The target is a bacteriophage protein.

Target sequence: MTFDYHSPSGRPRKPAAPVPDLPSPRASSAAPRFLPREEIEACNTYHEVCALAWKHRRHRGMSQPYLAATCDLIQQHVSDYFRPDERDESGRKRRKLPADKVGVVQEQLGNCAIAQWLARDMALRLVEEYFAMETVR

Starting minibinder sequence: SEEEKKEAVKKKLRNRIEPMKDDPKFTKFLIELIMELMKEEFPGMGEVVEEAWKEVYEEEFLQ

This is the structural model for those sequences.
């Protein structure tokens, strides 16, 4: 007789994608969660979605210095990455989360907000390119 | 032509993924999200973009 745990989930997920019923859960590396589309679409800039991703971090006690150490980020820059305004009070541009770090940061924060935003931004730009090829004047 | 459209899309896609190629797991995940979004939101364009995506994916991740 095998007990999986005290709270098996029998609730089917809505099909945004095929969802297997509750298999044996992995202890630590669960896939990052998707945020609602409406929250992603409300972000107009990369900084705004990075701030959103930070706000929704799975472990609310996580500090930015810890994130910087874990993801090999520059500690003097990390607070800039997660501020929604692109410029500080002095008018200086805030530093952006480097693109090659988005994957490891996503794993630490536990949500896909940045990837969701990037995918939509890239898809829209591909659409623009496709229609530019259709313009004949 | 359709071939010119495909090549333009491939060039755009390569340029967008270049900064993150050192993380191939994340890059693959991101490309898959793009493709799902394109199929859902822009289905009339999906075949050209899907073909472009497959060619870029094969060039960057299977070779």
């Amino acid at each position: 007789m095998t007990f999986d745990y005290h709270s098996p989930s029998g609730r089917p997920r809505k099909p945004a994608a095929p969802v297997p019923d509750l298999p044996s859960p992995r202890a630590s590396s669960a896939a990052p969660r998707f945020l609602p589309r409406e929250e992603i679409e409300a972000c107009n800039t990369y900084h705004e979605v990075c701030a959103l991703a930070w706000k929704h971090r799975r472990h609310r006690g996580m500090s930015q210095p810890y994130l910087a150490a874990t993801c090999d980020l520059i500690q003097q820059h990390v607070s800039d990455y997660f501020r929604p305004d692109e410029r500080d009070e002095s008018g200086r541009k805030r530093r952006k989360l480097p693109a090659d770090k988005v994957g490891v940061v996503q794993e630490q924060l536990g949500n896909c907000a940045i990837a969701q935003w990037l995918a939509r931004d890239m898809a829209l730009r591909l659409v623009e390119e496709y229609f530019a090829m259709e313009t004949v004047r | 032509s359709e071939e010119e459209k495909k090549e333009a899309v491939k060039k755009k896609l390569r340029n967008r993924i270049e900064p993150m190629k050192d993380d191939p797991k994340f890059t693959k995940f991101l490309i898959e999200l793009i493709m799902e979004l394109m199929k859902e939101e822009f289905p009339g364009m999906g075949e050209v973009v899907e073909e472009a995506w497959k060619e870029v994916y094969e060039e960057e991740f299977l070779q």

Every structure here is a prediction, and every binding outcome is computed from those structures rather than measured.

## L33F

The binder mutation L33F, in helix 2, ranks lower than the starting design, which remains the running best. Leucine sits against target F34, A115 and A119. Phenylalanine keeps F34 and A119 but trades A115 for Q116, and a turn away, binder L37 loses target A123. The larger ring probably shifts how the helix lies on this alanine-rich surface.

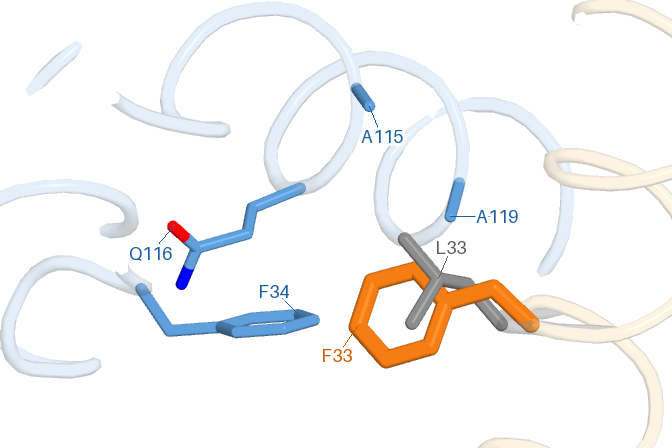
Binder L33F with target F34, A115, Q116 and A119; in close-ups the old side chain is gray, the new one orange and the target residues blue. Each close-up shows one of several predicted models, with close polar atoms joined by dashes; the discussion ignores those that don't recur across predictions.

## K25G

With K25G, near the start of binder helix 2, predicted binding is essentially unchanged, and the mutation is not kept. The lysine only grazes target E107, and glycine has no stable partner, so there seems to be little to lose here.

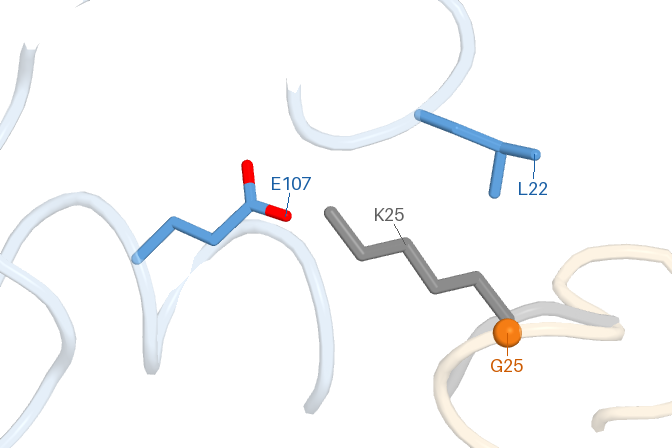
Binder K25G, shown with target L22 and E107.

## D23H

D23H, in the loop before binder helix 2, has a strongly negative predicted effect and is dropped. Aspartate brushes target G103 and V104, and histidine does much the same while also skimming D100. Binder L37 again loses target A123, but these small changes do not explain so large a penalty. Aspartates often cap the start of a helix, so the cost may lie in the binder's own fold.

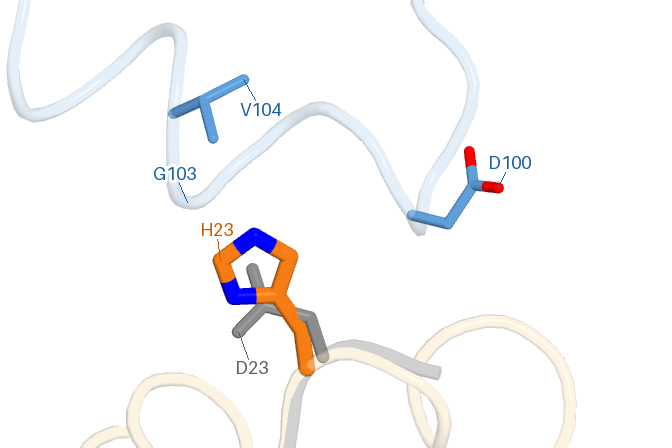
Binder D23H beside target D100, G103 and V104.

## M20E

Predicted affinity decreases with M20E in binder helix 1, so the starting design stays. Methionine rests on target A99, which glutamate hardly reaches. The salt bridge from binder R16 to target D121 also goes, as does the contact of binder L37 with target A123. A carboxylate is presumably a poor replacement for a nonpolar side chain against an alanine methyl group.

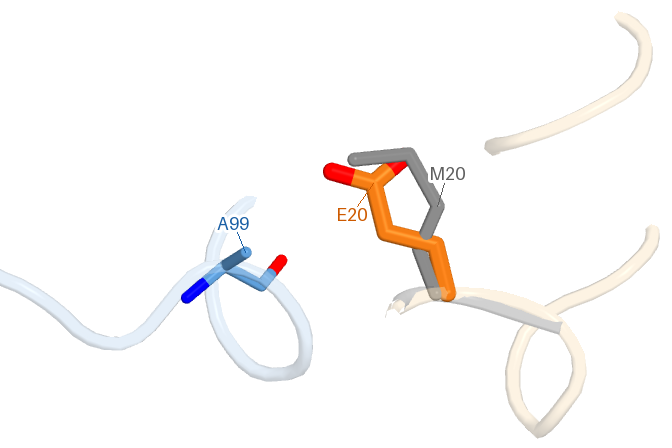
Binder M20E and target A99, with the old binder superimposed on the new pose.

## E4K

The E4K mutant, a charge reversal early in binder helix 1, ranks about level with the running best and is set aside. Either side chain makes only glancing contact with target M133, which suggests that charge matters little at this edge of the interface.

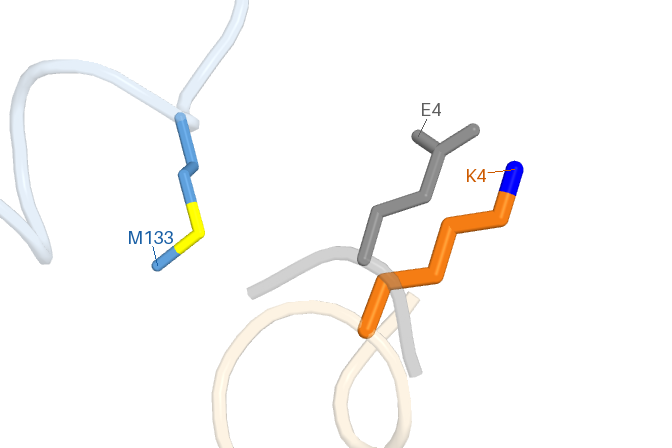
Binder E4K near target M133.

## L37W

L37W, in binder helix 2, leaves predicted binding about the same and is not carried forward. Leucine contacts target R120 and A123, whereas tryptophan keeps R120, gives up A123 and reaches target R37 and A119. The indole is accommodated, but its gains and losses appear to cancel.

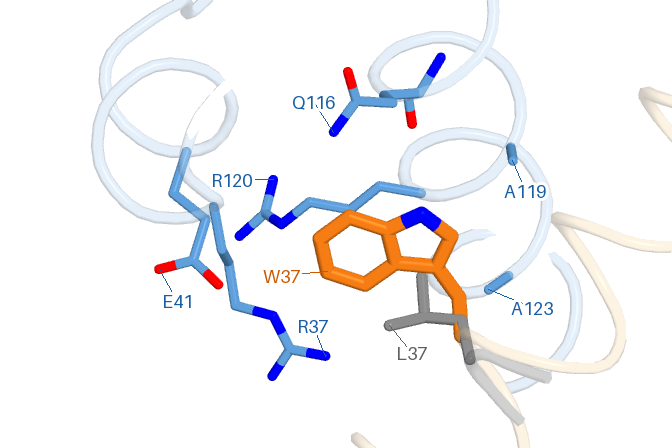
Binder L37W among target R37, E41, Q116, A119, R120 and A123.

## L37V

At the same binder position, L37V improves predicted binding and becomes the running best. Valine holds on to target R120 and A123 and adds A119. Over on helix 1, binder E2 now hydrogen-bonds to target Y130, and binder V9 leans on the same tyrosine. A compact side chain facing the target's alanines may let the whole binder settle more snugly, which would account for these distant gains.

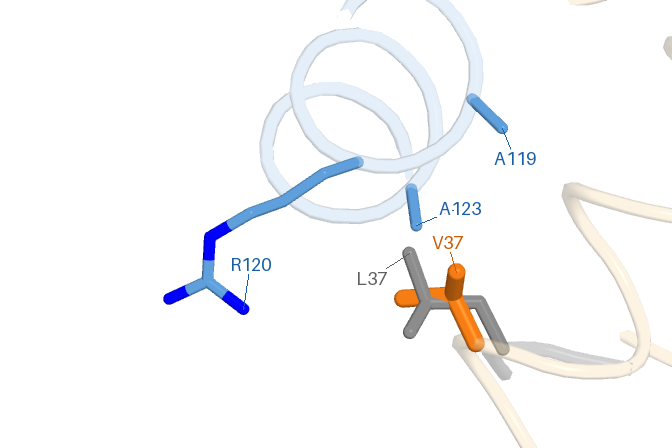
Binder L37V with target A119, R120 and A123.

## E40H

E40H, late in binder helix 2, is inferior by the score to the L37V design and is discarded. Glutamate forms a salt bridge with target R37, while histidine finds no lasting contact. Binder V9 also slips off target L126. Being shorter and mostly uncharged, histidine probably cannot stand in as the arginine's partner.

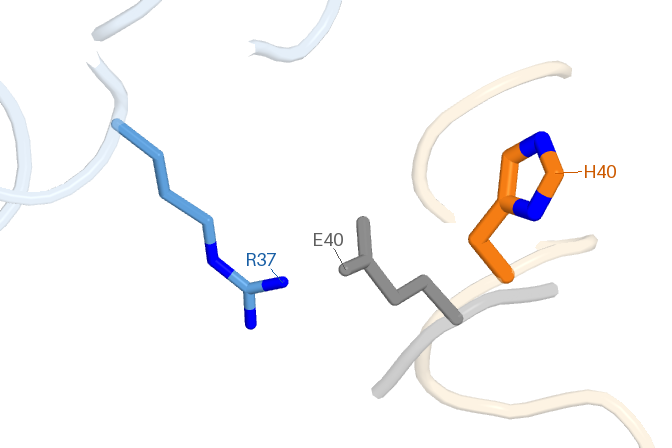
Binder E40H and target R37.

## L33V

The predicted effect of L33V in binder helix 2 is negative, so leucine stays. Valine retains target F34 and A119 but loses A115, and binder V37 comes away from target A119. Both the larger phenylalanine and the smaller valine give up A115, which suggests that this site selects for leucine's shape as well as its hydrophobicity.

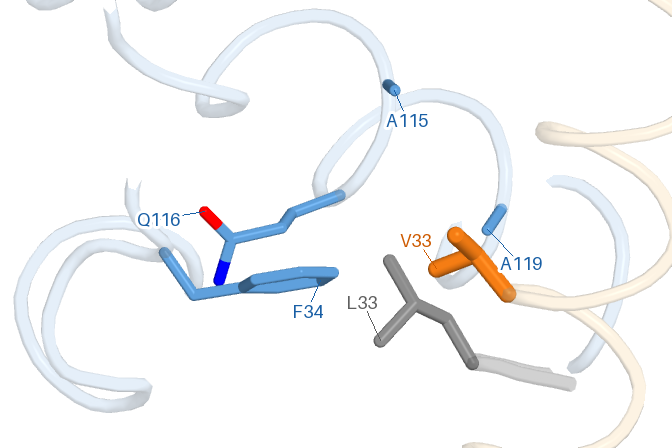
Binder L33V against target F34, A115, Q116 and A119.

## L30F

Predicted affinity increases with L30F in binder helix 2, and it joins L37V in the running best. Leucine touches target A115, L118, A119 and M122, while phenylalanine keeps just L118 and A119. The gains come on helix 1, where binder K12 and L13 close onto target M122 and K12 forms a salt bridge with target E129.

Against that, binder F29, V37 and M38 lose target A115, A119 and V127, respectively. The ring seems to redistribute the packing favorably between the helices, something its own shorter set of contacts would not suggest.

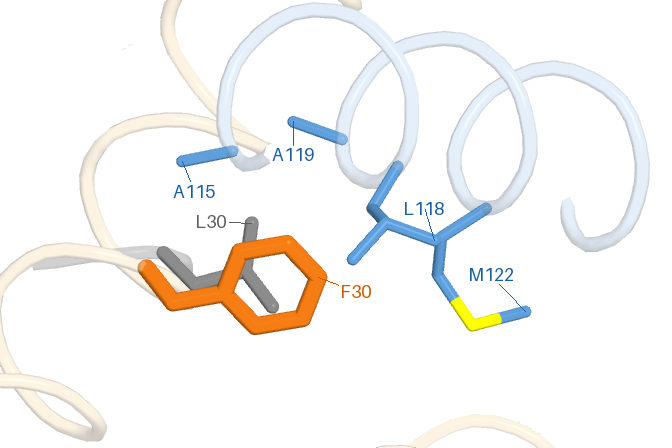
Binder L30F with target A115, L118, A119 and M122.

## F42R

F42R, in the loop after binder helix 2, ranks far lower than the running best and is dropped. Phenylalanine covers target A123, L124 and V127, of which arginine keeps only V127. Helix 1 loosens too, with binder K12 losing target R125 and binder L13 losing target M122 and L126. The likely cause is the exchange of an aromatic ring for a charged group on a nonpolar patch.

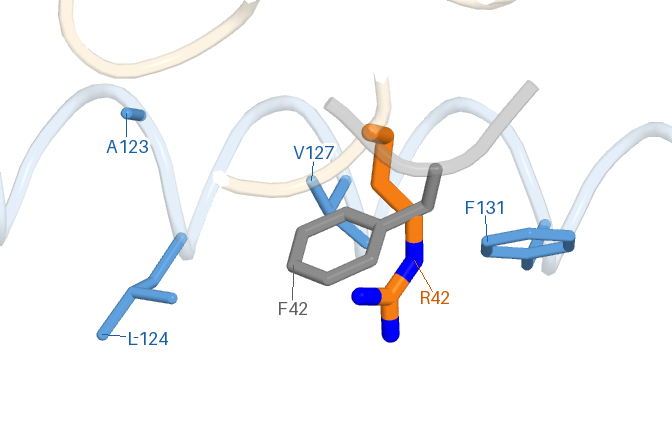
Binder F42R beside target A123, L124, V127 and F131.

## R16V

Predicted binding is reduced by R16V in binder helix 1, so arginine is retained. Here it lies along target M122, hydrogen-bonds to the backbone of L118 and pairs with D121, though it also sits near the like charge of R125. Valine keeps only M122.

Elsewhere, binder M38 gains target V127 and binder M45 gains target Y130 and F131, while binder L13, E41 and F42 lose target M122, R120 and A123, respectively. A short, branched side chain may lack the reach this position needs, and valine is also less at home in a helix.

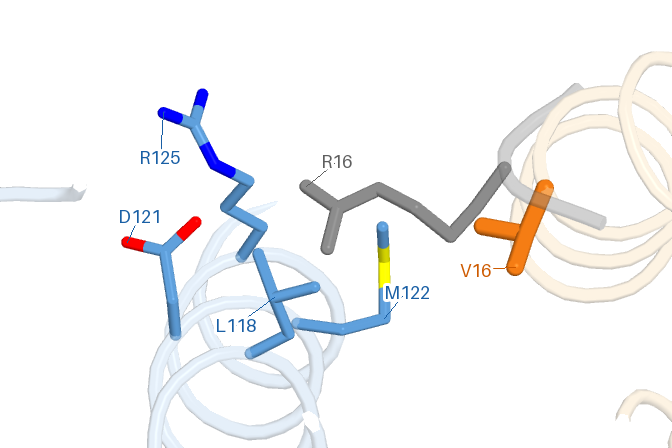
Binder R16V with target L118, D121, M122 and R125.

## W53I

The W53I mutant, altered in binder helix 3, is superior by the score and becomes the running best, carrying L30F and L37V with it. Tryptophan has no persistent contact with the target, whereas isoleucine meets target L126, which binder M38 gives up. Farther off, binder K25 gains a salt bridge to target E107, and binder F29 picks up target loop residues P25 and P32. An aliphatic side chain suits a leucine partner, and removing the bulky indole may also allow the binder's helices and the target's loop to fit together differently.

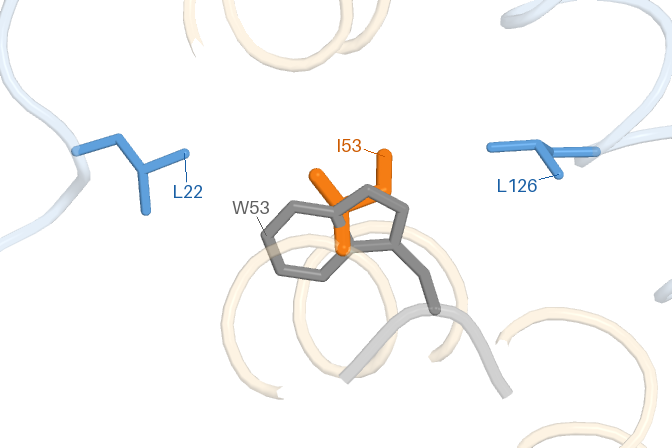
Binder W53I with target L22 and L126.

## K5V

K5V, in binder helix 1, has a roughly neutral predicted effect and is not kept. Lysine lies against target Y130, and valine touches both Y130 and M133. Binder M45 gains target Y130, but binder E2 loses its hydrogen bond and packing there, and binder L13 loses target L126. It looks like an even exchange.

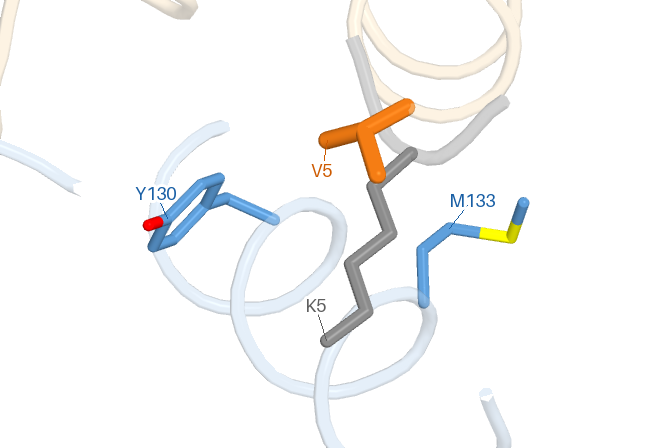
Binder K5V next to target Y130 and M133.

## E32F

Predicted affinity hardly moves with E32F in binder helix 2, and the running best stands. Glutamate rests against target P23 and P25, while phenylalanine has no consistent partner. Binder K25 also loses its salt bridge to target E107, and binder F29 loses target P25 and P32. The contacts do not explain the neutral result, unless these particular interactions contribute little.

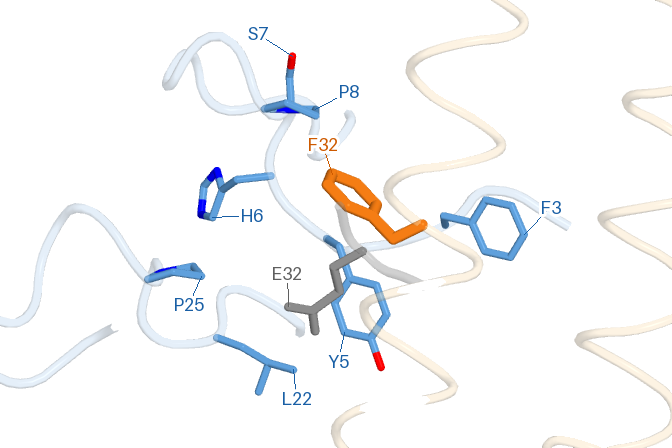
Binder E32F with target F3, Y5, H6, S7, P8, L22 and P25.

## R16M

The R16M mutant, in binder helix 1, ranks alongside the running best and does not replace it. In this background arginine contacts only target M122, without its earlier salt bridge. Methionine spans target M122, R125 and L126, and binder F30 gains target A115 and M122. In return, binder A8 loses target E129, and binder K12 loses target R125 and its salt bridge to E129.

Set beside R16V, this suggests that length and flexibility matter more here than charge, although the two mutants were made on different backgrounds.

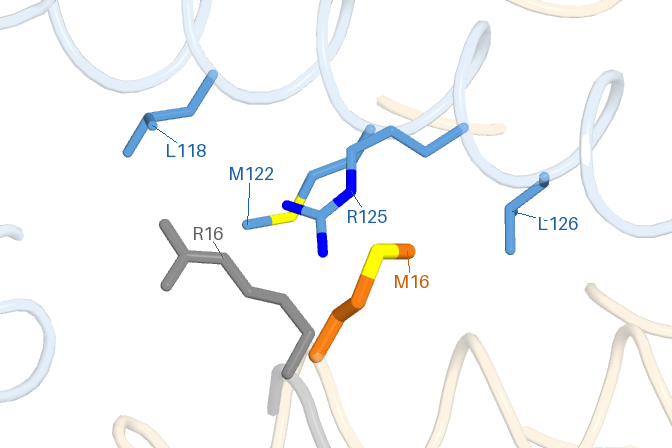
Binder R16M among target L118, M122, R125 and L126.

## The final design

The best design of the series combines L30F, L37V and W53I. It ranks far higher than the start, and its interface is predicted with confidence.

Final sequence: SEEEKKEAVKKKLRNRIEPMKDDPKFTKFFIELIMEVMKEEFPGMGEVVEEAIKEVYEEEFLQ

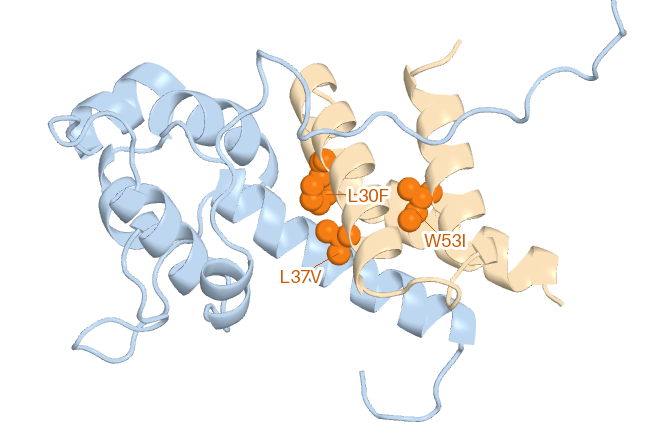
The whole final complex, with the target pale blue, the binder pale orange and the side chains changed by L30F, L37V and W53I as orange spheres.

## What this target wants

The predictions favor a closely fitted nonpolar face along the target's helical stretch from C112 to Y130. Binder helix 2 supplies much of it through F26, F29, F30, L33, I34, V37 and M38. The preferred size varies by site: phenylalanine over leucine at 30, leucine over phenylalanine or valine at 33, and valine over leucine or tryptophan at 37. Binder F42 extends this face across target A123, L124 and V127, and isoleucine at binder position 53 reaches target L126 where tryptophan does not.

From helix 1, binder V9, K12 and L13 cover the region of target M122, L126 and E129, and position 16 appears to prefer a long side chain such as arginine or methionine. Among the charge pairs, binder E40 with target R37 has the clearest support. The mutations tried at binder positions 4, 5, 25 and 32 make little predicted difference.

The predictions argue against putting charge on the nonpolar contacts of binder M20 and F42, shortening R16 to valine, or removing the acid at position 40. They also favor keeping the binder's loop residue D23, where histidine is heavily penalized even though the position scarcely meets the target.